User: The target is a bacterial aspartate racemase: MAEAAAPKRRPLVGIIGGMGPEATVDLMRRIILATPARDDADHIHVLADNNPAVPSRIKALIEKTGPSPLPELVRMAKGLASSGATMLAMPCNTAHYYAGDIAAAVTIPLLDMIVLTADRVAKMVPPKATIGMLASTAAIDIGLYERALRGHGLEINTPDRQGDVMAIIRAVKAGDTGTAQREDLSDIADELMQAGADIVLVACTELSILTDSITKTVPVVDALTVLAEEIVARTRA

The starting nanobody, numbered sequentially along its chain, is: QLQLVESGGGLVQAGGSMRLSCAASRNVILIRLGWHRQAPGKQRELVAKIISGAANYADSVKGRFTISRDNTKNTVYLQMNSLKVEDTAVYYCAAFSAEERQFYWGQGTQVTVSS

Co-folded model of the target and the binder:
């Protein structure tokens, strides 16, 4: 017996956020900017759980000294789903270590920023291109982007100044998005290009806040921009 | 609709020289320029690239090929000396547009090196 067609549900994007809180706001702004709209009703309905209390991904995954963020991430995913979210997005690259477990806990899709970004990069770059990574040390060490990009035949370089990248990330988490952080990021991006990168991938949502400071001088793809654009594309489908 | 247009290809004898040019169809900021090539039955490979004045070359062409750039004309050149039969390929120009935030490719130009 054929099932009757259900009414089309209006898209509602649930954001598993707070990692960090400024990056969550930045995703919401990028969704707005990517949406062709003439009035408020043309914009995408968003529920954001901007939860800065999610346990540190670095302490859990790298230092092995903190509690797992997974139970809280699952609780947030379930809360957003029960509130009517039709899809989930998570503006934190390192948190995608838990993406499979989060997705298994709900029946709505989780948009995987790592997979989406690697797919976008692979379509736009030359074969066997070298990708210069601007990412947290945790994301680099657990190999999230490495596995996805190597699956497309791409090579990866990380900065010699990775410690300084981490200092920038910590500064942004503390609310400092000013000129000094932007200049340091620009210098590190230039060094990646001089070392042979064809394009820079900004793969840390705190660093995404600063991407506009490098876009005129280096080829760059920003994972948060990819996620925002994919959200818009899927809500219009 | 930015287009990159290659010119300068053709037939040349082994040991000879050839210069390829690539020009943008519009006046845009290009920040990474390069040449790639694809021989019959092979994958496209990097030949040379230039970023902020720093040039990088494939090992197979080091010392024989020189990439250069005229920023005032958005033009990139590939000077190819001491050509070998193995250099026979379609040569493609590639560049990144800062404003449009994507890579662009030319249509390719055939270089044929005869023995």
């Amino acid at each position: 017996m054929a099932e009757a067609a259900a009414p089309k549900r209006r898209p509602l994007v649930g954001i598993i956020g707070g990692m960090g809180p400024e990056a969550t706001v930045d995703l919401m702004r990028r969704i707005i900017l990517a949406t062709p709209a003439r009035d408020d009703a043309d914009h995408i309905h968003v529920l954001a759980d901007n939860n800065p209390a999610v346990p540190s991904r670095i302490k859990a995954l790298i230092e092995k000294t903190g509690p797992s963020p997974l139970p809280e991430l699952v609780r947030m995913a379930k809360g957003l789903a029960s509130s009517g979210a039709t899809m989930l997005a998570m503006p934190c690259n390192t948190a995608h270590y838990y993406a499979g477990d989060i997705a298994a806990a709900v029946t709505i899709p989780l948009l995987d920023m790592i997979v989406l970004t690697a797919d976008r990069v692979a379509k736009m770059v030359p074969p066997k291109a070298t990708i210069g990574m601007l990412a947290s040390t945790a994301a680099i060490d657990i190999g999230l982007y490495e596995r996805a990009l190597r699956g497309h035949g791409l090579e990866i370089n990380t900065p010699d100044r990775q410690g300084d990248v981490m200092a920038i990330i910590r500064a942004v988490k503390a609310g400092d998005t000013g000129t000094a952080q932007r200049e340091d990021l620009s210098d590190i991006a230039d060094e990646l290009m001089q070392a042979g990168a064809d394009i820079v991938l900004v793969a840390c949502t705190e660093l995404s806040i600063l991407t506009d400071s490098i876009t005129k001088t280096v080829p760059v793809v920003d994972a948060l921009t990819v996620l925002a654009e994919e959200i818009v594309a899927r809500t219009r489908a | 609709q930015l287009q990159l247009v290659e010119s300068g290809g053709g037939l040349v004898q082994a040991g000879g020289s050839m210069r390829l040019s690539c020009a943008a169809s519009r006046n845009v900021i290009l920040i990474r320029l390069g040449w790639h090539r694809q021989a019959p039955g092979k994958q496209r490979e990097l030949v040379a690239k230039i970023i902020s004045g720093a040039a990088n070359y494939a090992d197979s062409v080091k010392g024989r090929f020189t990439i250069s750039r005229d920023n005032t004309k958005n033009t990139v050149y590939l000077q190819m000396n001491s050509l070998k039969v193995e250099d026979t390929a379609v040569y493609y120009c590639a560049a990144f547009s800062a404003e449009e935030r994507q890579f662009y490719w030319g249509q390719g130009t055939q270089v044929t090196v005869s023995s």

Expert: Nothing here is measured in a lab; every structure and outcome is a computed prediction.

User: What do the binder replacements I31H and A98L do in the first round?

Expert: The variant ranks lower, so the start remains the working design. I31 in CDR1 lies against target T217, V218 and P219, while A98 in CDR3 grazes target T215 and K216. The variant has no reliable pose, so its contacts are unknown and neither replacement can be blamed alone.

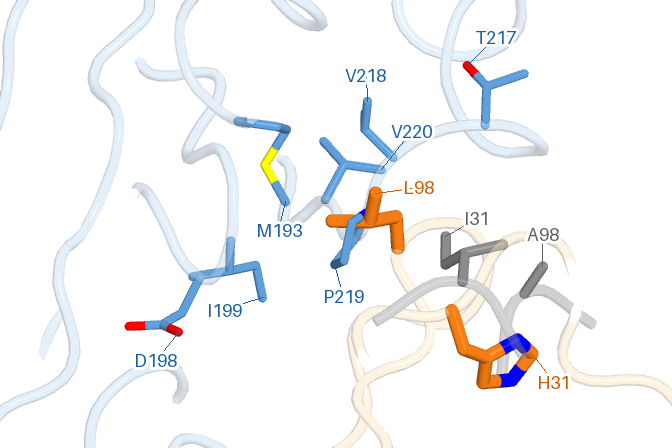
I31H and A98L are overlaid on the earlier pose near target T217, V218 and P219, with old side chains gray, new ones orange and target residues blue. The close-ups each come from a single predicted structure, whose polar contacts are dashed; the discussion ignores those that don't recur across predictions.

User: What about I51T and N56F in CDR2?

Expert: This pair is predicted to bind better and enters the working design. T51 keeps isoleucine's contact with target M193. Where N56 only brushes target G196, F56 rests on both A195 and G196. A broad ring plausibly covers these small residues well, though the threonine may also contribute.

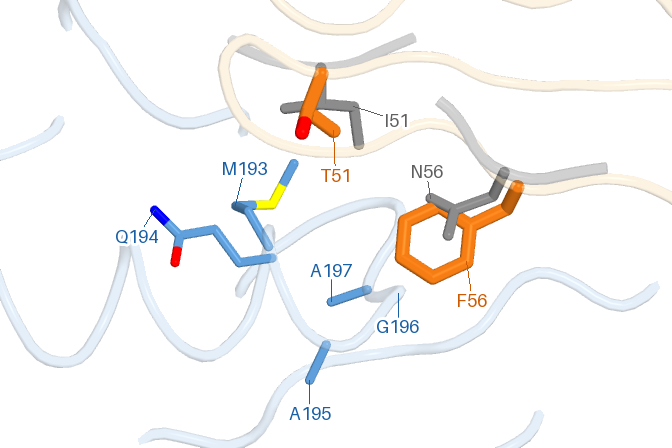
N56F and I51T appear with target M193, A195 and G196.

User: How does K49S fare with F56W?

Expert: It ranks far worse, so K49 and F56 stay. K49 in CDR2 forms a salt bridge with target D198 and a hydrogen bond to the G196 backbone. Serine lacks that charge and reach, and tryptophan may be too bulky for F56's place. Both ideas are inferences, since the variant cannot be placed confidently.

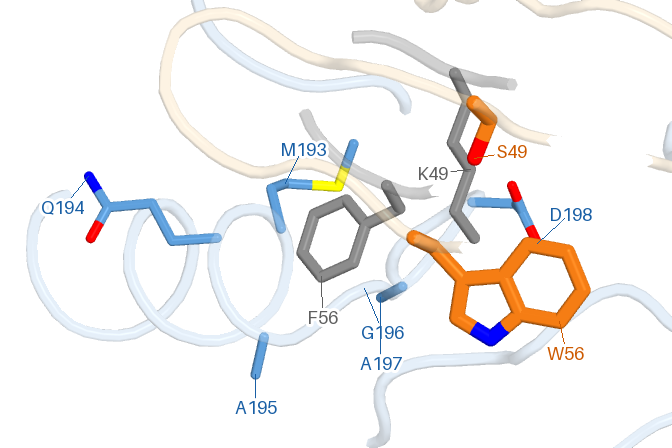
K49S and F56W are shown beside target A195, G196 and D198.

User: And I31L with F96L?

Expert: Predicted binding is much worse, and both are dropped. Binder I31 and F96, the latter in CDR3, each touch target P219. Leucine keeps both positions hydrophobic, so shape may matter around this proline, but there is no dependable pose to confirm it.

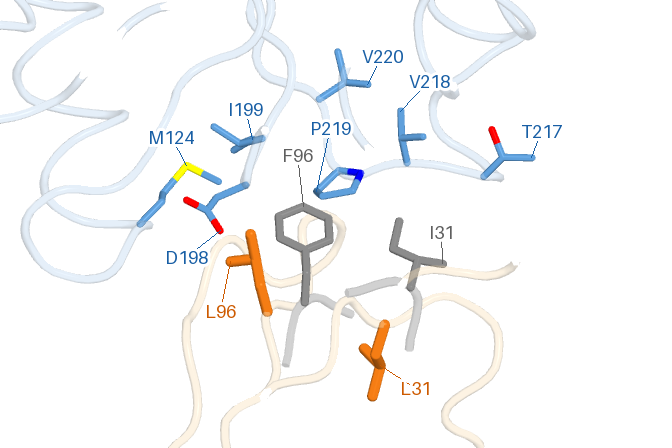
F96L and I31L are drawn with target T217, V218 and P219.

User: What happens with A98L and F103W in CDR3?

Expert: The variant ranks far lower and is set aside. L98 trades alanine's glancing contacts for packing against target T217 and V218. W103 keeps phenylalanine's contacts with target V125 and P126 and adds M124 and D198. Binder R32 and T51 gain hydrogen bonds, although T51 leaves target M193. The larger side chains may shift the fit; more contacts need not mean a better interface.

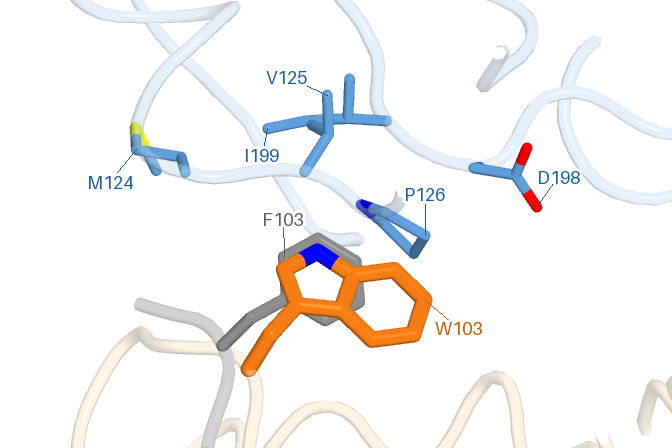
F103W appears among target M124, V125, P126 and D198.

User: How does the round with I31Y and F103L go?

Expert: It ranks much worse, leaving the working design unchanged. Tyrosine may crowd the target's T217 to P219 stretch, and leucine removes the ring that meets target V125 and P126. The new pose is too uncertain to tell which matters.

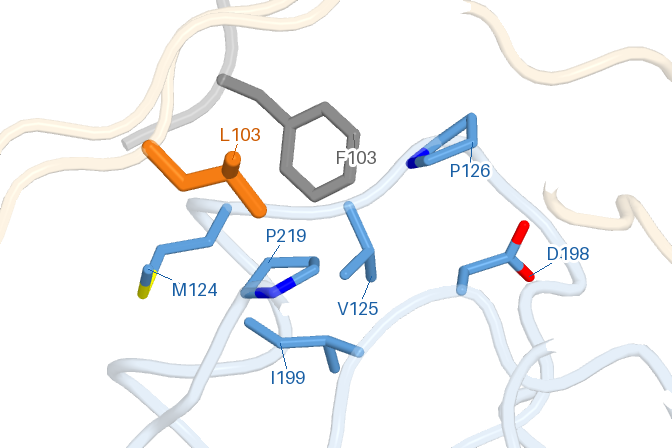
F103L is shown near target V125 and P126.

User: What about S97D with F103W?

Expert: This variant is predicted to bind far worse and is not kept. S97 in CDR3 has no consistent target contact, and no trustworthy pose emerges after the replacements. F103W recurs in a large drop, which suggests it fits poorly by target V125 and P126, though the added charge could also hurt.

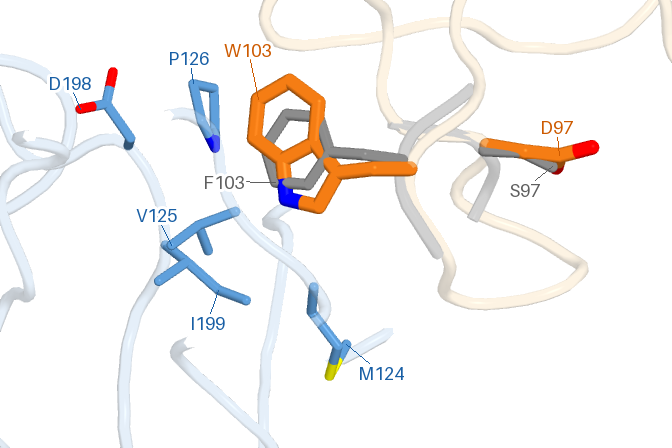
F103W and S97D are drawn with target M124, V125 and P126.

User: And I31H with E100D?

Expert: The pair ranks higher and is carried forward. H31 retains the packing on target T217, V218 and P219, and its polar ring adds a hydrogen bond to the K216 backbone. CDR3 position 100 has no lasting contact before or after. Elsewhere, binder T51 hydrogen-bonds to the target M193 backbone and S52 to target D190, while R32's packing moves from M193 to D198. Histidine is thus acceptable here, hinting that its earlier result reflects A98L or the different background.

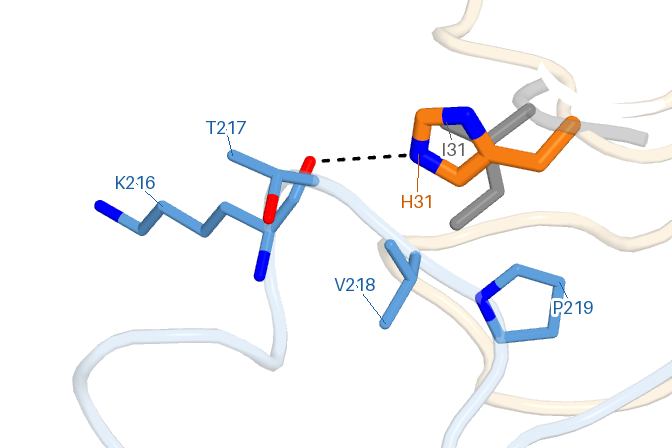
I31H appears beside target K216, T217, V218 and P219.

User: What do H31I and T51V do?

Expert: They rank far lower, so H31 and T51 remain. Both new side chains preserve the packing, but the hydrogen bonds to the target K216 and M193 backbones disappear, and binder A54 loses touch with target Q194. Losing these with nothing gained in return may account for the drop.

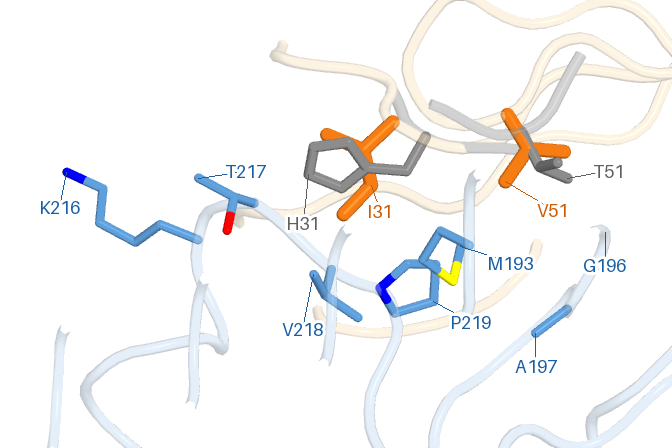
H31I and T51V are shown with target M193 and K216 through P219.

User: How about I29Y and A54L?

Expert: Binding is predicted to be much worse, and neither is retained. CDR1 position 29 makes no stable target contact either way, and L54 in CDR2 touches target Q194 as alanine does. Binder R101 even gains a salt bridge with target E229. The contacts do not explain this result.

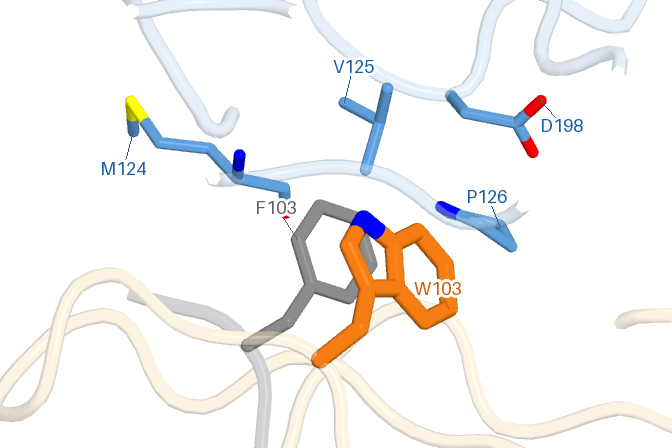
F103W is drawn near target V125 and P126.



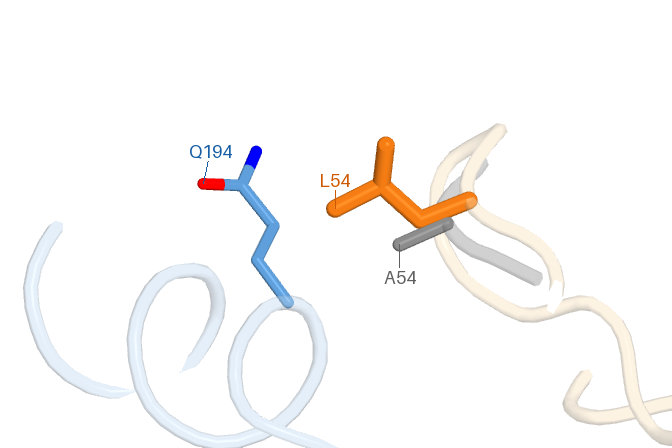
A54L is shown next to target Q194.

User: Stepping back to the round just before that one, how do S52G and F103W compare with the same working design?

Expert: They rank far worse and are discarded. S52 in CDR2 hydrogen-bonds to target D190 and lies against M193 and Q194. Glycine removes its hydroxyl and may loosen the loop, while tryptophan again enlarges position 103. Without a reliable pose, the cause stays open.

User: What follows from I29Y with S52Y?

Expert: The variant ranks much lower, and the working design stands. Y29 again finds no steady partner. Y52 keeps serine's contacts and also packs against target D190, but binder H31 loses its bond to target K216, and A54 its contact with target Q194. The bulky ring may nudge the binder out of position, although I29Y could be responsible too.

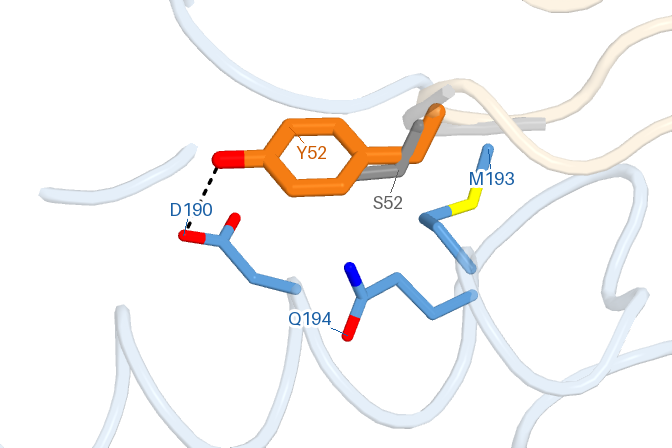
S52Y appears with target D190, M193 and Q194.

User: And H31V with R32W in CDR1?

Expert: This is predicted to bind better and becomes the working design. V31 still packs along target T217 to P219, without the K216 bond. W32 exchanges arginine's salt bridge with target D198 for a hydrogen bond and also reaches P126 and P219. Its indole plausibly suits a site with two prolines and a carboxylate, though the pair shares the credit. Binder S52 swaps its packing for a backbone hydrogen bond with target Q194, R101 gains a salt bridge with target E229, and T51 loses its bond to target M193.

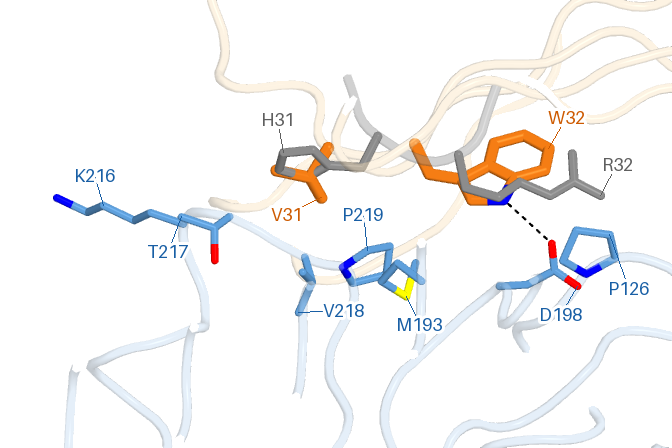
H31V and R32W are shown with target P126, D198 and T217 through P219.

User: What about S52D and F103I?

Expert: They rank far worse and are not adopted. Aspartate in place of S52 may repel target D190, and isoleucine removes the ring beside target V125 and P126. The pose is unreliable, so both explanations are tentative.

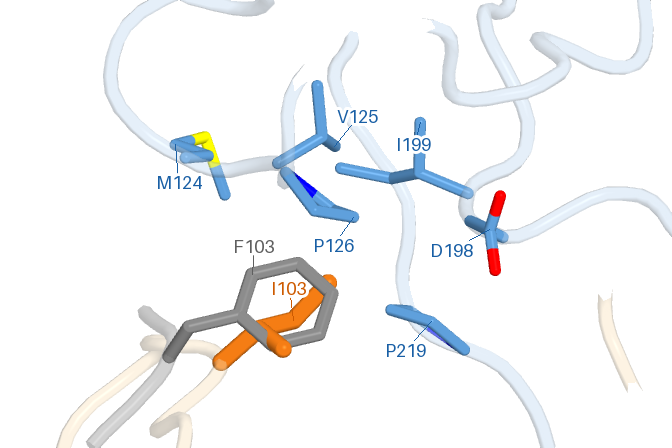
F103I is drawn beside target V125 and P126.

User: Which design ranks highest overall?

Expert: The design carrying I31V, R32W, I51T, N56F and E100D ranks far better than the start and has a confidently predicted interface: QLQLVESGGGLVQAGGSMRLSCAASRNVILVWLGWHRQAPGKQRELVAKITSGAAFYADSVKGRFTISRDNTKNTVYLQMNSLKVEDTAVYYCAAFSAEDRQFYWGQGTQVTVSS

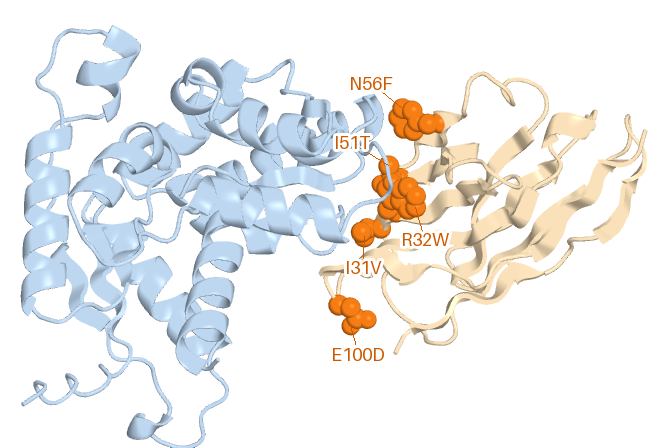
The whole complex shows the target in pale blue and the binder in pale orange, with side chains that differ from the start as orange spheres.

User: What does this target want from a binder?

Expert: The predictions favor rings against the target's loops. Binder W32, H36, F103 and W105 gather around target P126, W32 and F96 meet target P219, and F56 covers target Q194 to G196. Position 31 packs along target T217 to P219, with valine or histidine in the leading designs.

They also favor polar partners for the target's acids: binder K49 and W32 for D198, S52 for D190, and R101 for E229. Small binder residues T51 and A54 sit against the target helix at M193 and Q194.

The rankings argue against replacing K49, S52, F96 or especially F103, and against enlarging positions 29, 54 or 98. Every replacement comes in a pair, so each of these single-position preferences remains an inference.